The target is a DUF3489 domain-containing protein from Caulobacteraceae.

Target sequence: MTKSSRRSGASPTDSSAEIPTEPAKTKIASVVDLLRNPGGATLETMMRATGWQAHSVRGALAGSIKKGMGLHVVSEKVDGVRIYRISAEVSA

Starting binder: GPPKYVIRITPVGNKVKIEMDGPPEEDMDEVYALLFPNGKPPTDLEDLEALEKKIKKSKLSKTQRKALLSVVKNAKAILKGGPEEVIIKVNQ

Here is the predicted structure of the unmutated complex.
Amino acid sequence: MTKSSRRSGASPTDSSAEIPTEPAKTKIASVVDLLRNPGGATLETMMRATGWQAHSVRGALAGSIKKGMGLHVVSEKVDGVRIYRISAEVSA
Amino acid sequence: GPPKYVIRITPVGNKVKIEMDGPPEEDMDEVYALLFPNGKPPTDLEDLEALEKKIKKSKLSKTQRKALLSVVKNAKAILKGGPEEVIIKVNQ
Repeated sequence: MTKSSRRSGASPTDSSAEIPTEPAKTKIASVVDLLRNPGGATLETMMRATGWQAHSVRGALAGSIKKGMGLHVVSEKVDGVRIYRISAEVSA
Repeated sequence: GPPKYVIRITPVGNKVKIEMDGPPEEDMDEVYALLFPNGKPPTDLEDLEALEKKIKKSKLSKTQRKALLSVVKNAKAILKGGPEEVIIKVNQ
């Protein structure tokens, strides 16, 4: 019973399972991760994580993240500093 | 008095760069979402034509719509070898 795959290019070397080097996250994904942290994120923190100017972060928050992904981005001032976060909405 | 927000358009090679400085208030969100939807402003004619269509369908104040249509017009002019820099100052 020798039913090998019909035309598999076999690699003779099994590459070690090294820790995969994952490409850097997209900048949008990095912003979303920051918004999900406890305590949320400031505009400055999101700018540092992306290398973006303020206008690009604000565009991503209002556009891609809020409208495109449907995430409920909210903000509030805490001790004079604006903190952004994703508000989890639970249906029930 | 000083403008509410400022938009700067400059050439970069055969493309444009659009930058904005404006207040943090949420009434600016639609302007930011249109200009920087993935954190990336429009850079070429295809981007500008797509932006123009979105401006016409968006809920904007008269002042916001006029400003954003002016951005499209002036960015196209820069692409065609017009001015080297355009600064749009918006008072409302």

All structures and binding outcomes here are computed predictions, not laboratory measurements.

Suppose A33Y were present. Would the starting design become a poorer binder of the target?

Prediction: Yes, a far poorer one. Ala33, in the binder's first helix, rests against the target's Ala62, and with tyrosine there the binder has no reliable placement. Two alanines can sit very close together, so there is probably no room for an aromatic ring. Ala33 stays.

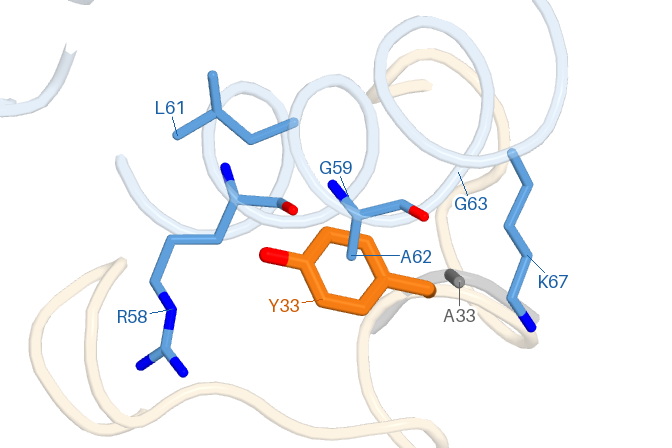
A33Y is overlaid on the earlier pose near target Gly59, Ala62 and Gly63, with the old side chain gray, the new one orange and target residues blue. Each close-up shows one of several predicted models, with close polar atoms joined by dashes; the text counts only contacts that most of the models share.

Should E25D with D47E be considered a gain-of-binding variant?

Prediction: Yes, it gains binding. In a binder loop, Glu25 only grazes the target's Arg58, whereas the shorter Asp25 makes a backbone hydrogen bond to it. Binder Pro24 gains a backbone hydrogen bond to target Arg82, while binder Phe36 loses touch with target Ser56. Position 47, in the binder's second helix, has no lasting target contact in either form. The loop may fit better, but neither substitution is tested alone. Both carry forward.

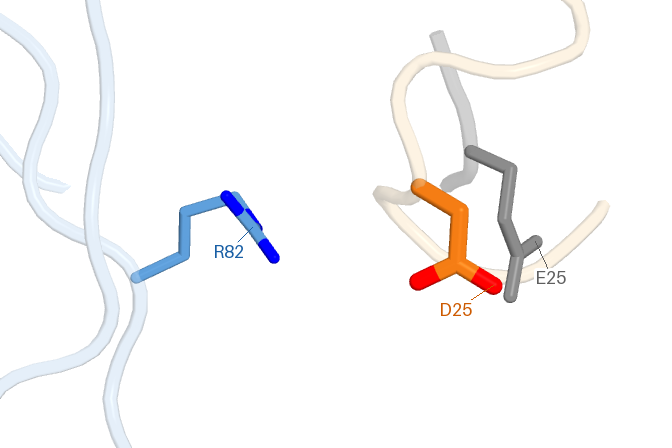
E25D is shown with target Arg82.

Judge the variant with A33P and P37A: does binding to the target drop?

Prediction: Yes, it drops steeply. Binder Ala33 lies against target Ala62 and the binder's loop residue Pro37 makes backbone hydrogen bonds with target Ser64, but the variant finds no dependable arrangement. Proline may distort the first helix, and removing one from the loop may make it floppier. Neither is kept.

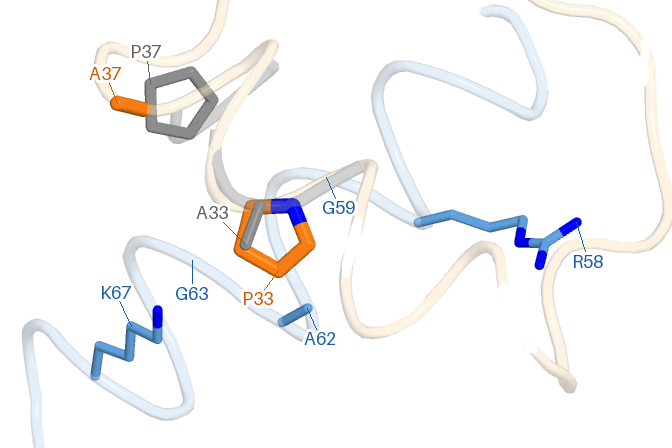
A33P and P37A are overlaid on the earlier pose near target Gly59, Ala62 and Gly63.

Say we engineer P42I into the binder. Gain, loss, or no real change in binding?

Prediction: Gain. Neither proline nor isoleucine at this loop position holds a contact with the target. Elsewhere, binder Asp29 gains a salt bridge to target Lys66, and binder Phe36 again meets target Ser56. Hydrogen bonds from binder Glu19, Met20 and Pro24 to target Gln53, His55 and Arg82, respectively, disappear. This mixed exchange does not clearly explain the gain. Ile42 joins the best design so far.

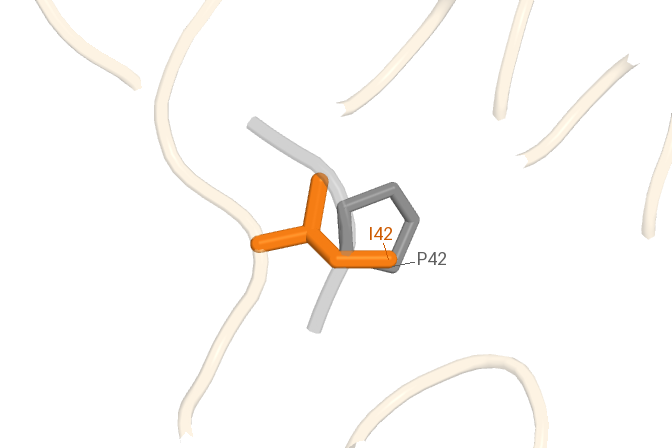
P42I is shown with no target residue near enough to draw.

Give me a call on D29V with F36Y: keep, cut, or indifferent?

Prediction: Cut; binding worsens greatly. Asp29, in the binder's first helix, touches target Ala62 and pairs with target Lys66, while the binder's loop residue Phe36 leans on target His55 and Ser56. The variant cannot be placed with confidence. Valine removes a charge and tyrosine adds a hydroxyl that needs room, so either could be responsible.

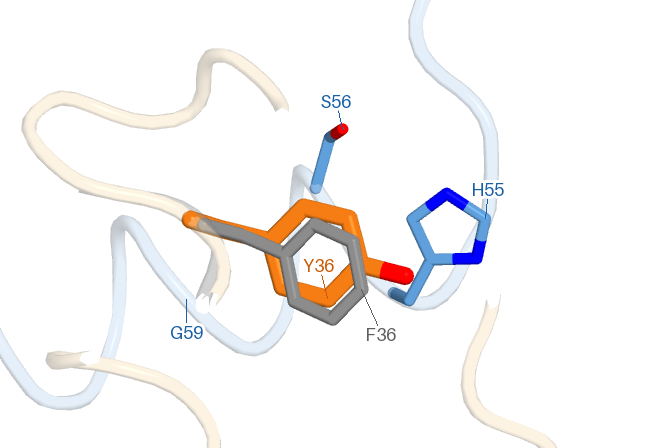
F36Y is overlaid on the earlier pose beside target His55, Ser56 and Gly59.

With G39N, is binding to the target tightened or loosened?

Prediction: Greatly loosened, by the look of it. The binder's Gly39 makes a backbone hydrogen bond to target Ser56, and asparagine leaves no well-defined complex. Glycine permits close approaches and unusual backbone angles, and this loop probably needs one or both. Gly39 stays.

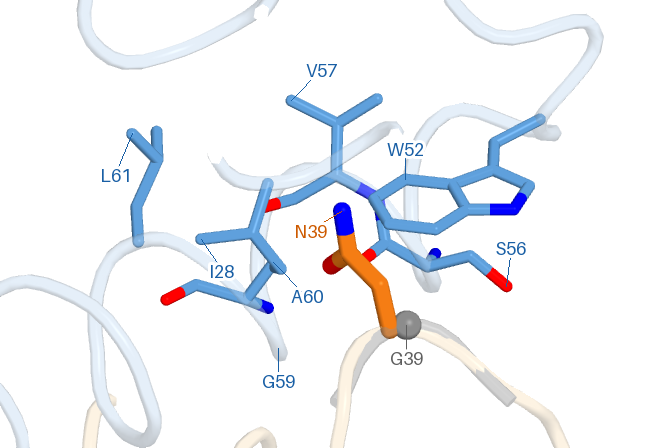
G39N is overlaid on the earlier pose among target Ile28, Trp52, Ser56 and Ala60.

Suppose Y32S and A33F were present. Would this binder hold the target less well?

Prediction: Yes, far less well. In the binder's first helix, Tyr32 lies against target His55 and Arg58, and its neighbor Ala33 against target Ala62. Moving the aromatic bulk one position along leaves no convincing bound arrangement. It plausibly opens a gap at one site and crowds the other. Both substitutions are dropped.

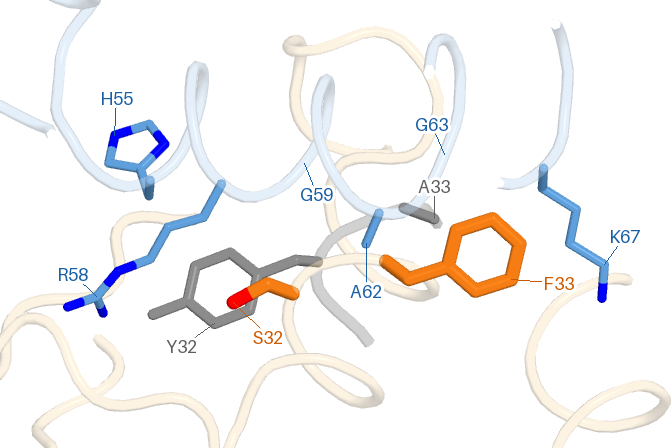
Y32S and A33F are shown with target His55, Arg58, Gly59 and Ala62.

Should P24A with D29Q count as a gain-of-binding variant?

Prediction: No, it loses a great deal of binding. The binder's loop residue Pro24 rests on target Arg82, and binder Asp29 meets target Ala62 and Lys66. Afterward, the binder's position is uncertain. Alanine may relax the loop, while glutamine is longer than aspartate and uncharged. Their effects cannot be separated, and neither is retained.

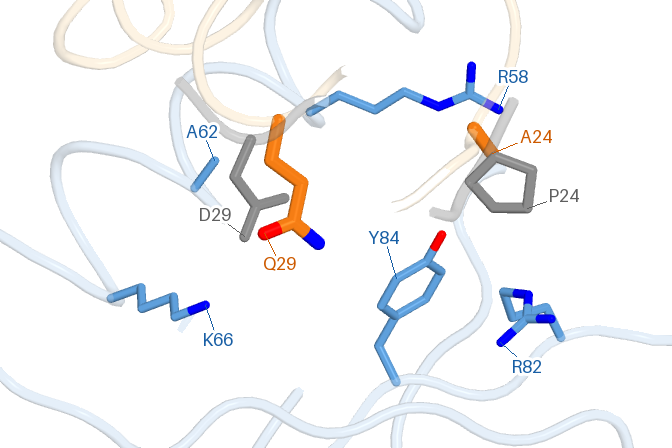
P24A and D29Q are shown with target Ala62, Lys66 and Arg82.

Judge D29T on its own: does binding drop?

Prediction: Yes, it drops sharply. Binder Asp29's contacts with target Ala62 and Lys66 give way to a complex with no settled arrangement. Threonine, valine and glutamine all lack aspartate's charge and differ from it in shape, which suggests that a short acidic side chain suits this spot beside a lysine. Asp29 stays.

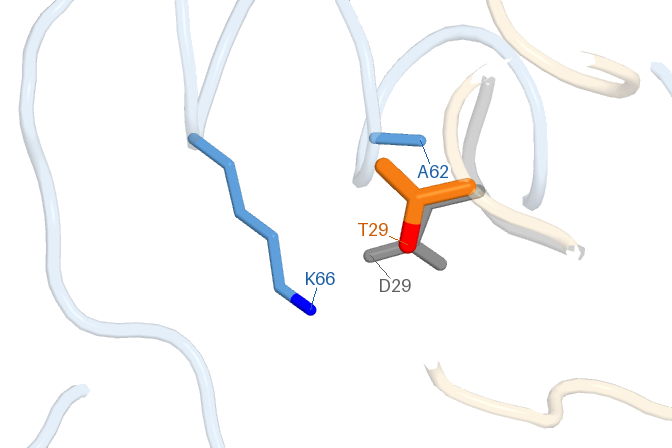
D29T is overlaid on the earlier pose beside target Ala62 and Lys66.

Say we build N38D and P41D into the binder. Gain, loss, or no real change?

Prediction: Gain. In the loop after the binder's first helix, Asp38 keeps asparagine's hydrogen bond to target Ser64 and adds a backbone one. Binder Pro41 only brushes target Ser56, but Asp41 rests against target His55 and hydrogen bonds to it. Binder Lys17 and Glu19 also gain hydrogen bonds to target Gln53, while binder Phe36 leaves target Ser56. Aspartate readily accepts hydrogen bonds, which probably suits serine and histidine partners, though the credit belongs to the pair. Both enter the best design so far.

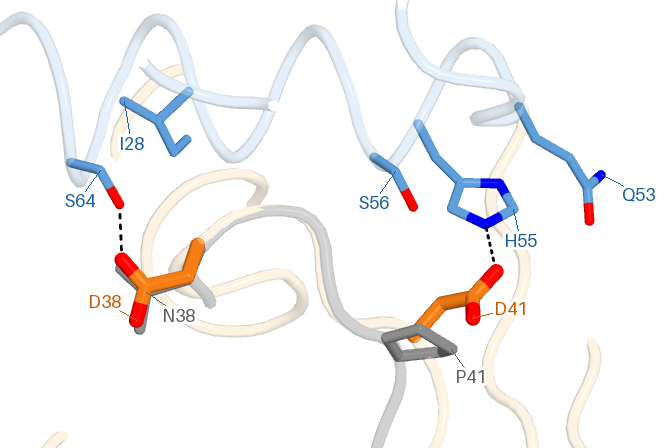
N38D and P41D are shown with target Gln53, His55, Ser56 and Ser64.

What is your call on Y32T with P37Q: keep, cut, or indifferent?

Prediction: Cut; binding worsens. Binder Tyr32 by now hydrogen bonds to target Arg58 as well as lying against it and target His55. Threonine retains only the packing against Arg58. Binder Gln37 makes backbone hydrogen bonds with target Ser64, which proline at this stage scarcely reaches, but these apparently do not make up for the missing ring.

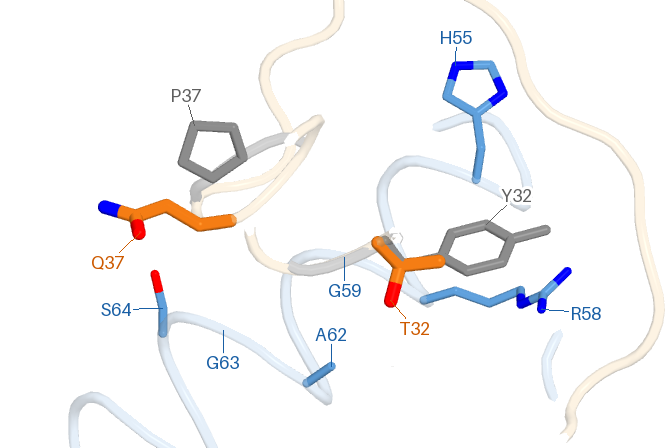
Y32T and P37Q are shown with target His55, Arg58 and Ser64.

With E19I and P23L, is binding tightened or loosened?

Prediction: Loosened, it seems. On the binder's second strand, Ile19 keeps glutamate's contact with target His55, but its nonpolar side chain cannot hydrogen bond to target Gln53. In the following loop, Leu23 trades proline's backbone hydrogen bond to target Arg58 for contact with target Ala54. Binder Ala33 newly touches target Lys67, yet binder Gly22 and Tyr32 lose hydrogen bonds to target Arg58, and binder Asp38 loses one to target Ser64. The added packing appears not to repay the lost polar network, and neither substitution is kept.

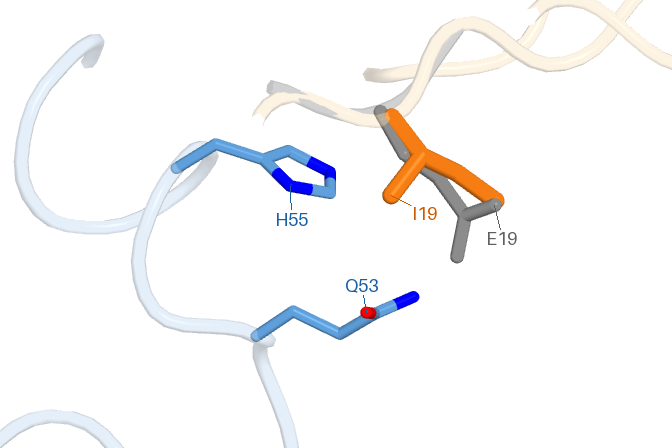
E19I is shown with target Gln53 and His55.

Suppose A33D and D41A were present. Would this become a poorer binder?

Prediction: Yes, a much poorer one. Binder Ala33 touches target Ala62 and binder Asp41 bonds to target His55, but the variant has no trustworthy placement. Aspartate probably forces a charge into a tight space at position 33, while an alanine side chain at 41 cannot hydrogen bond. Both are discarded.

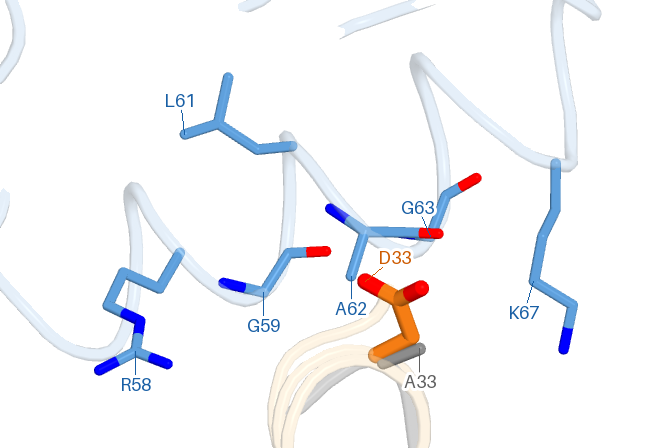
A33D is overlaid on the earlier pose near target Gly59, Ala62 and Gly63.

Should D25E with A50K be considered a gain-of-binding variant?

Prediction: No, binding is about neutral. Binder Asp25 now only skims target Arg58, as does glutamate, and position 50 in the binder's second helix has no stable target contact before or after. The salt bridge from binder Asp29 to target Lys66 disappears without evident cost, so that bridge alone may not explain the sensitivity of position 29. The best design so far is unchanged.

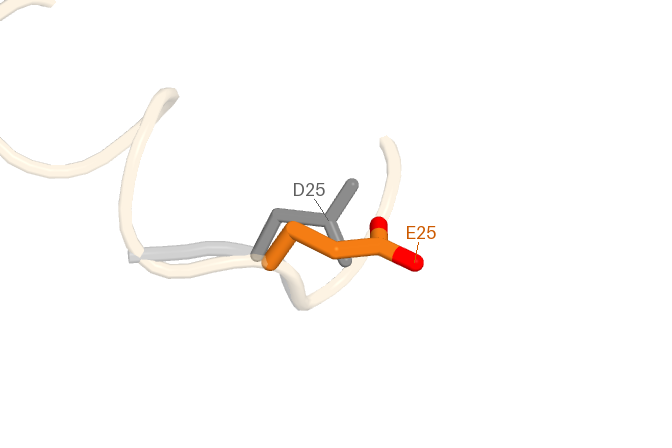
D25E is shown with no target residue close enough to include.

Judge the K17E variant: does binding to the target drop?

Prediction: No, it holds about steady. On the binder's second strand, Lys17 and Glu17 each hydrogen bond to target Gln53, although binder Glu19 loses its own bond to that residue. Glutamine's amide can both donate and accept hydrogen bonds, which may be why either charge is tolerated. Lys17 stays.

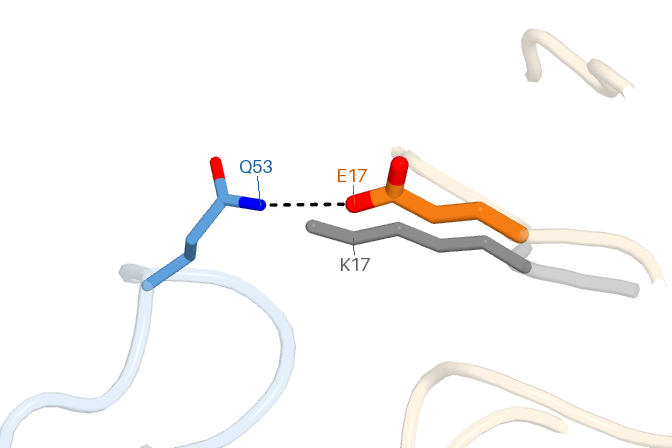
K17E is shown with target Gln53.

Say we engineer E19Y and F36L into the binder. Gain, loss, or no real change?

Prediction: A large loss. Binder Tyr19 and Leu36 both still touch target His55, as their predecessors do, and binder Tyr32 gains contact with target Gly59. Position 19, however, loses its hydrogen bond to target Gln53. These contacts hardly explain so large a change, though leucine may fit the histidine less well than a flat ring does. Neither substitution carries forward.

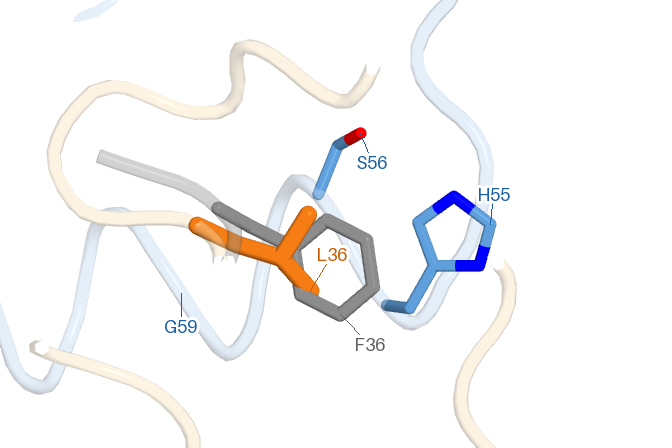
F36L is shown with target His55, Ser56 and Gly59.

Give me a call on Y32L with D38L: keep, cut, or indifferent?

Prediction: Cut; binding worsens. Binder Leu32 still meets target Arg58 but lacks tyrosine's hydrogen bond to it and the contact with target His55. Binder Leu38 exchanges aspartate's hydrogen bonds to target Ser64 for glancing contacts with target Ala24, Ile28, Trp52, Ala60 and Ser64. Such loose contact seems a poor replacement for specific polar bonds.

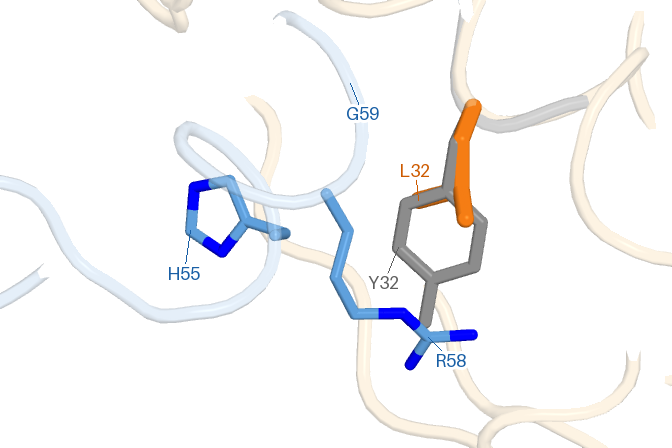
Y32L is shown with target His55, Arg58 and Gly59.

With E30F and Y32G, is binding to the target tightened or loosened?

Prediction: Loosened severely, by the look of it. In the binder's first helix, Glu30 forms a salt bridge with target Lys67 and Tyr32 engages target His55 and Arg58, whereas the variant has no clear bound position. Phenylalanine removes the charge, and glycine removes the ring and may weaken the helix. Either could contribute, and both are dropped.

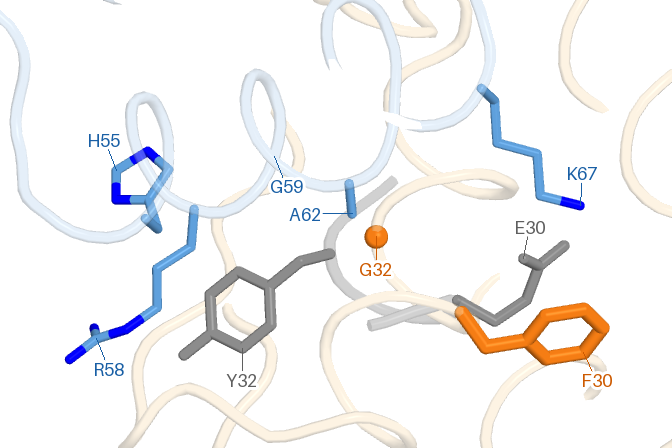
E30F and Y32G are shown with target His55, Arg58 and Lys67.

The best design overall carries E25D, N38D, P41D, P42I and D47E. It is predicted to bind far better than the starting design, and its interface is modeled with confidence.

Final binder: GPPKYVIRITPVGNKVKIEMDGPPDEDMDEVYALLFPDGKDITDLEELEALEKKIKKSKLSKTQRKALLSVVKNAKAILKGGPEEVIIKVNQ

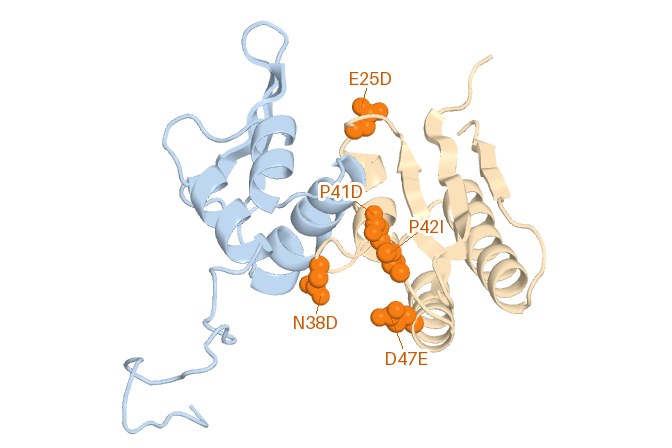
The whole final complex is shown with the target pale blue, the binder pale orange and the side chains that differ from the start as orange spheres.

Against this target, the predictions favor a closely fitted helix flanked by hydrogen-bonding loops. Single substitutions give the clearest evidence for three binder positions: a small Ala33 against target Ala62, a short acidic Asp29 beside target Ala62 and Lys66, and Gly39 at target Ser56. Paired substitutions suggest keeping aromatic rings at binder Tyr32 and Phe36 around target His55, with the tyrosine also engaging target Arg58, and an acid at binder Glu30 facing target Lys67.

Around that core, the predictions favor binder Asp38 and Asp41 together, bonding to target Ser64 and His55. They also support preserving the backbone bonds from binder Gly22 and Pro23 to target Arg58, binder Pro24 against target Arg82, and polar side chains at binder positions 17 and 19 for target Gln53, with either charge acceptable at 17. Binder Ile42 appears to help indirectly. The changes to avoid are added bulk at binder positions 33 and 39, loss of the acid at 29, loss of the ring at 32, and trading hydrogen bonds for loose hydrophobic contact.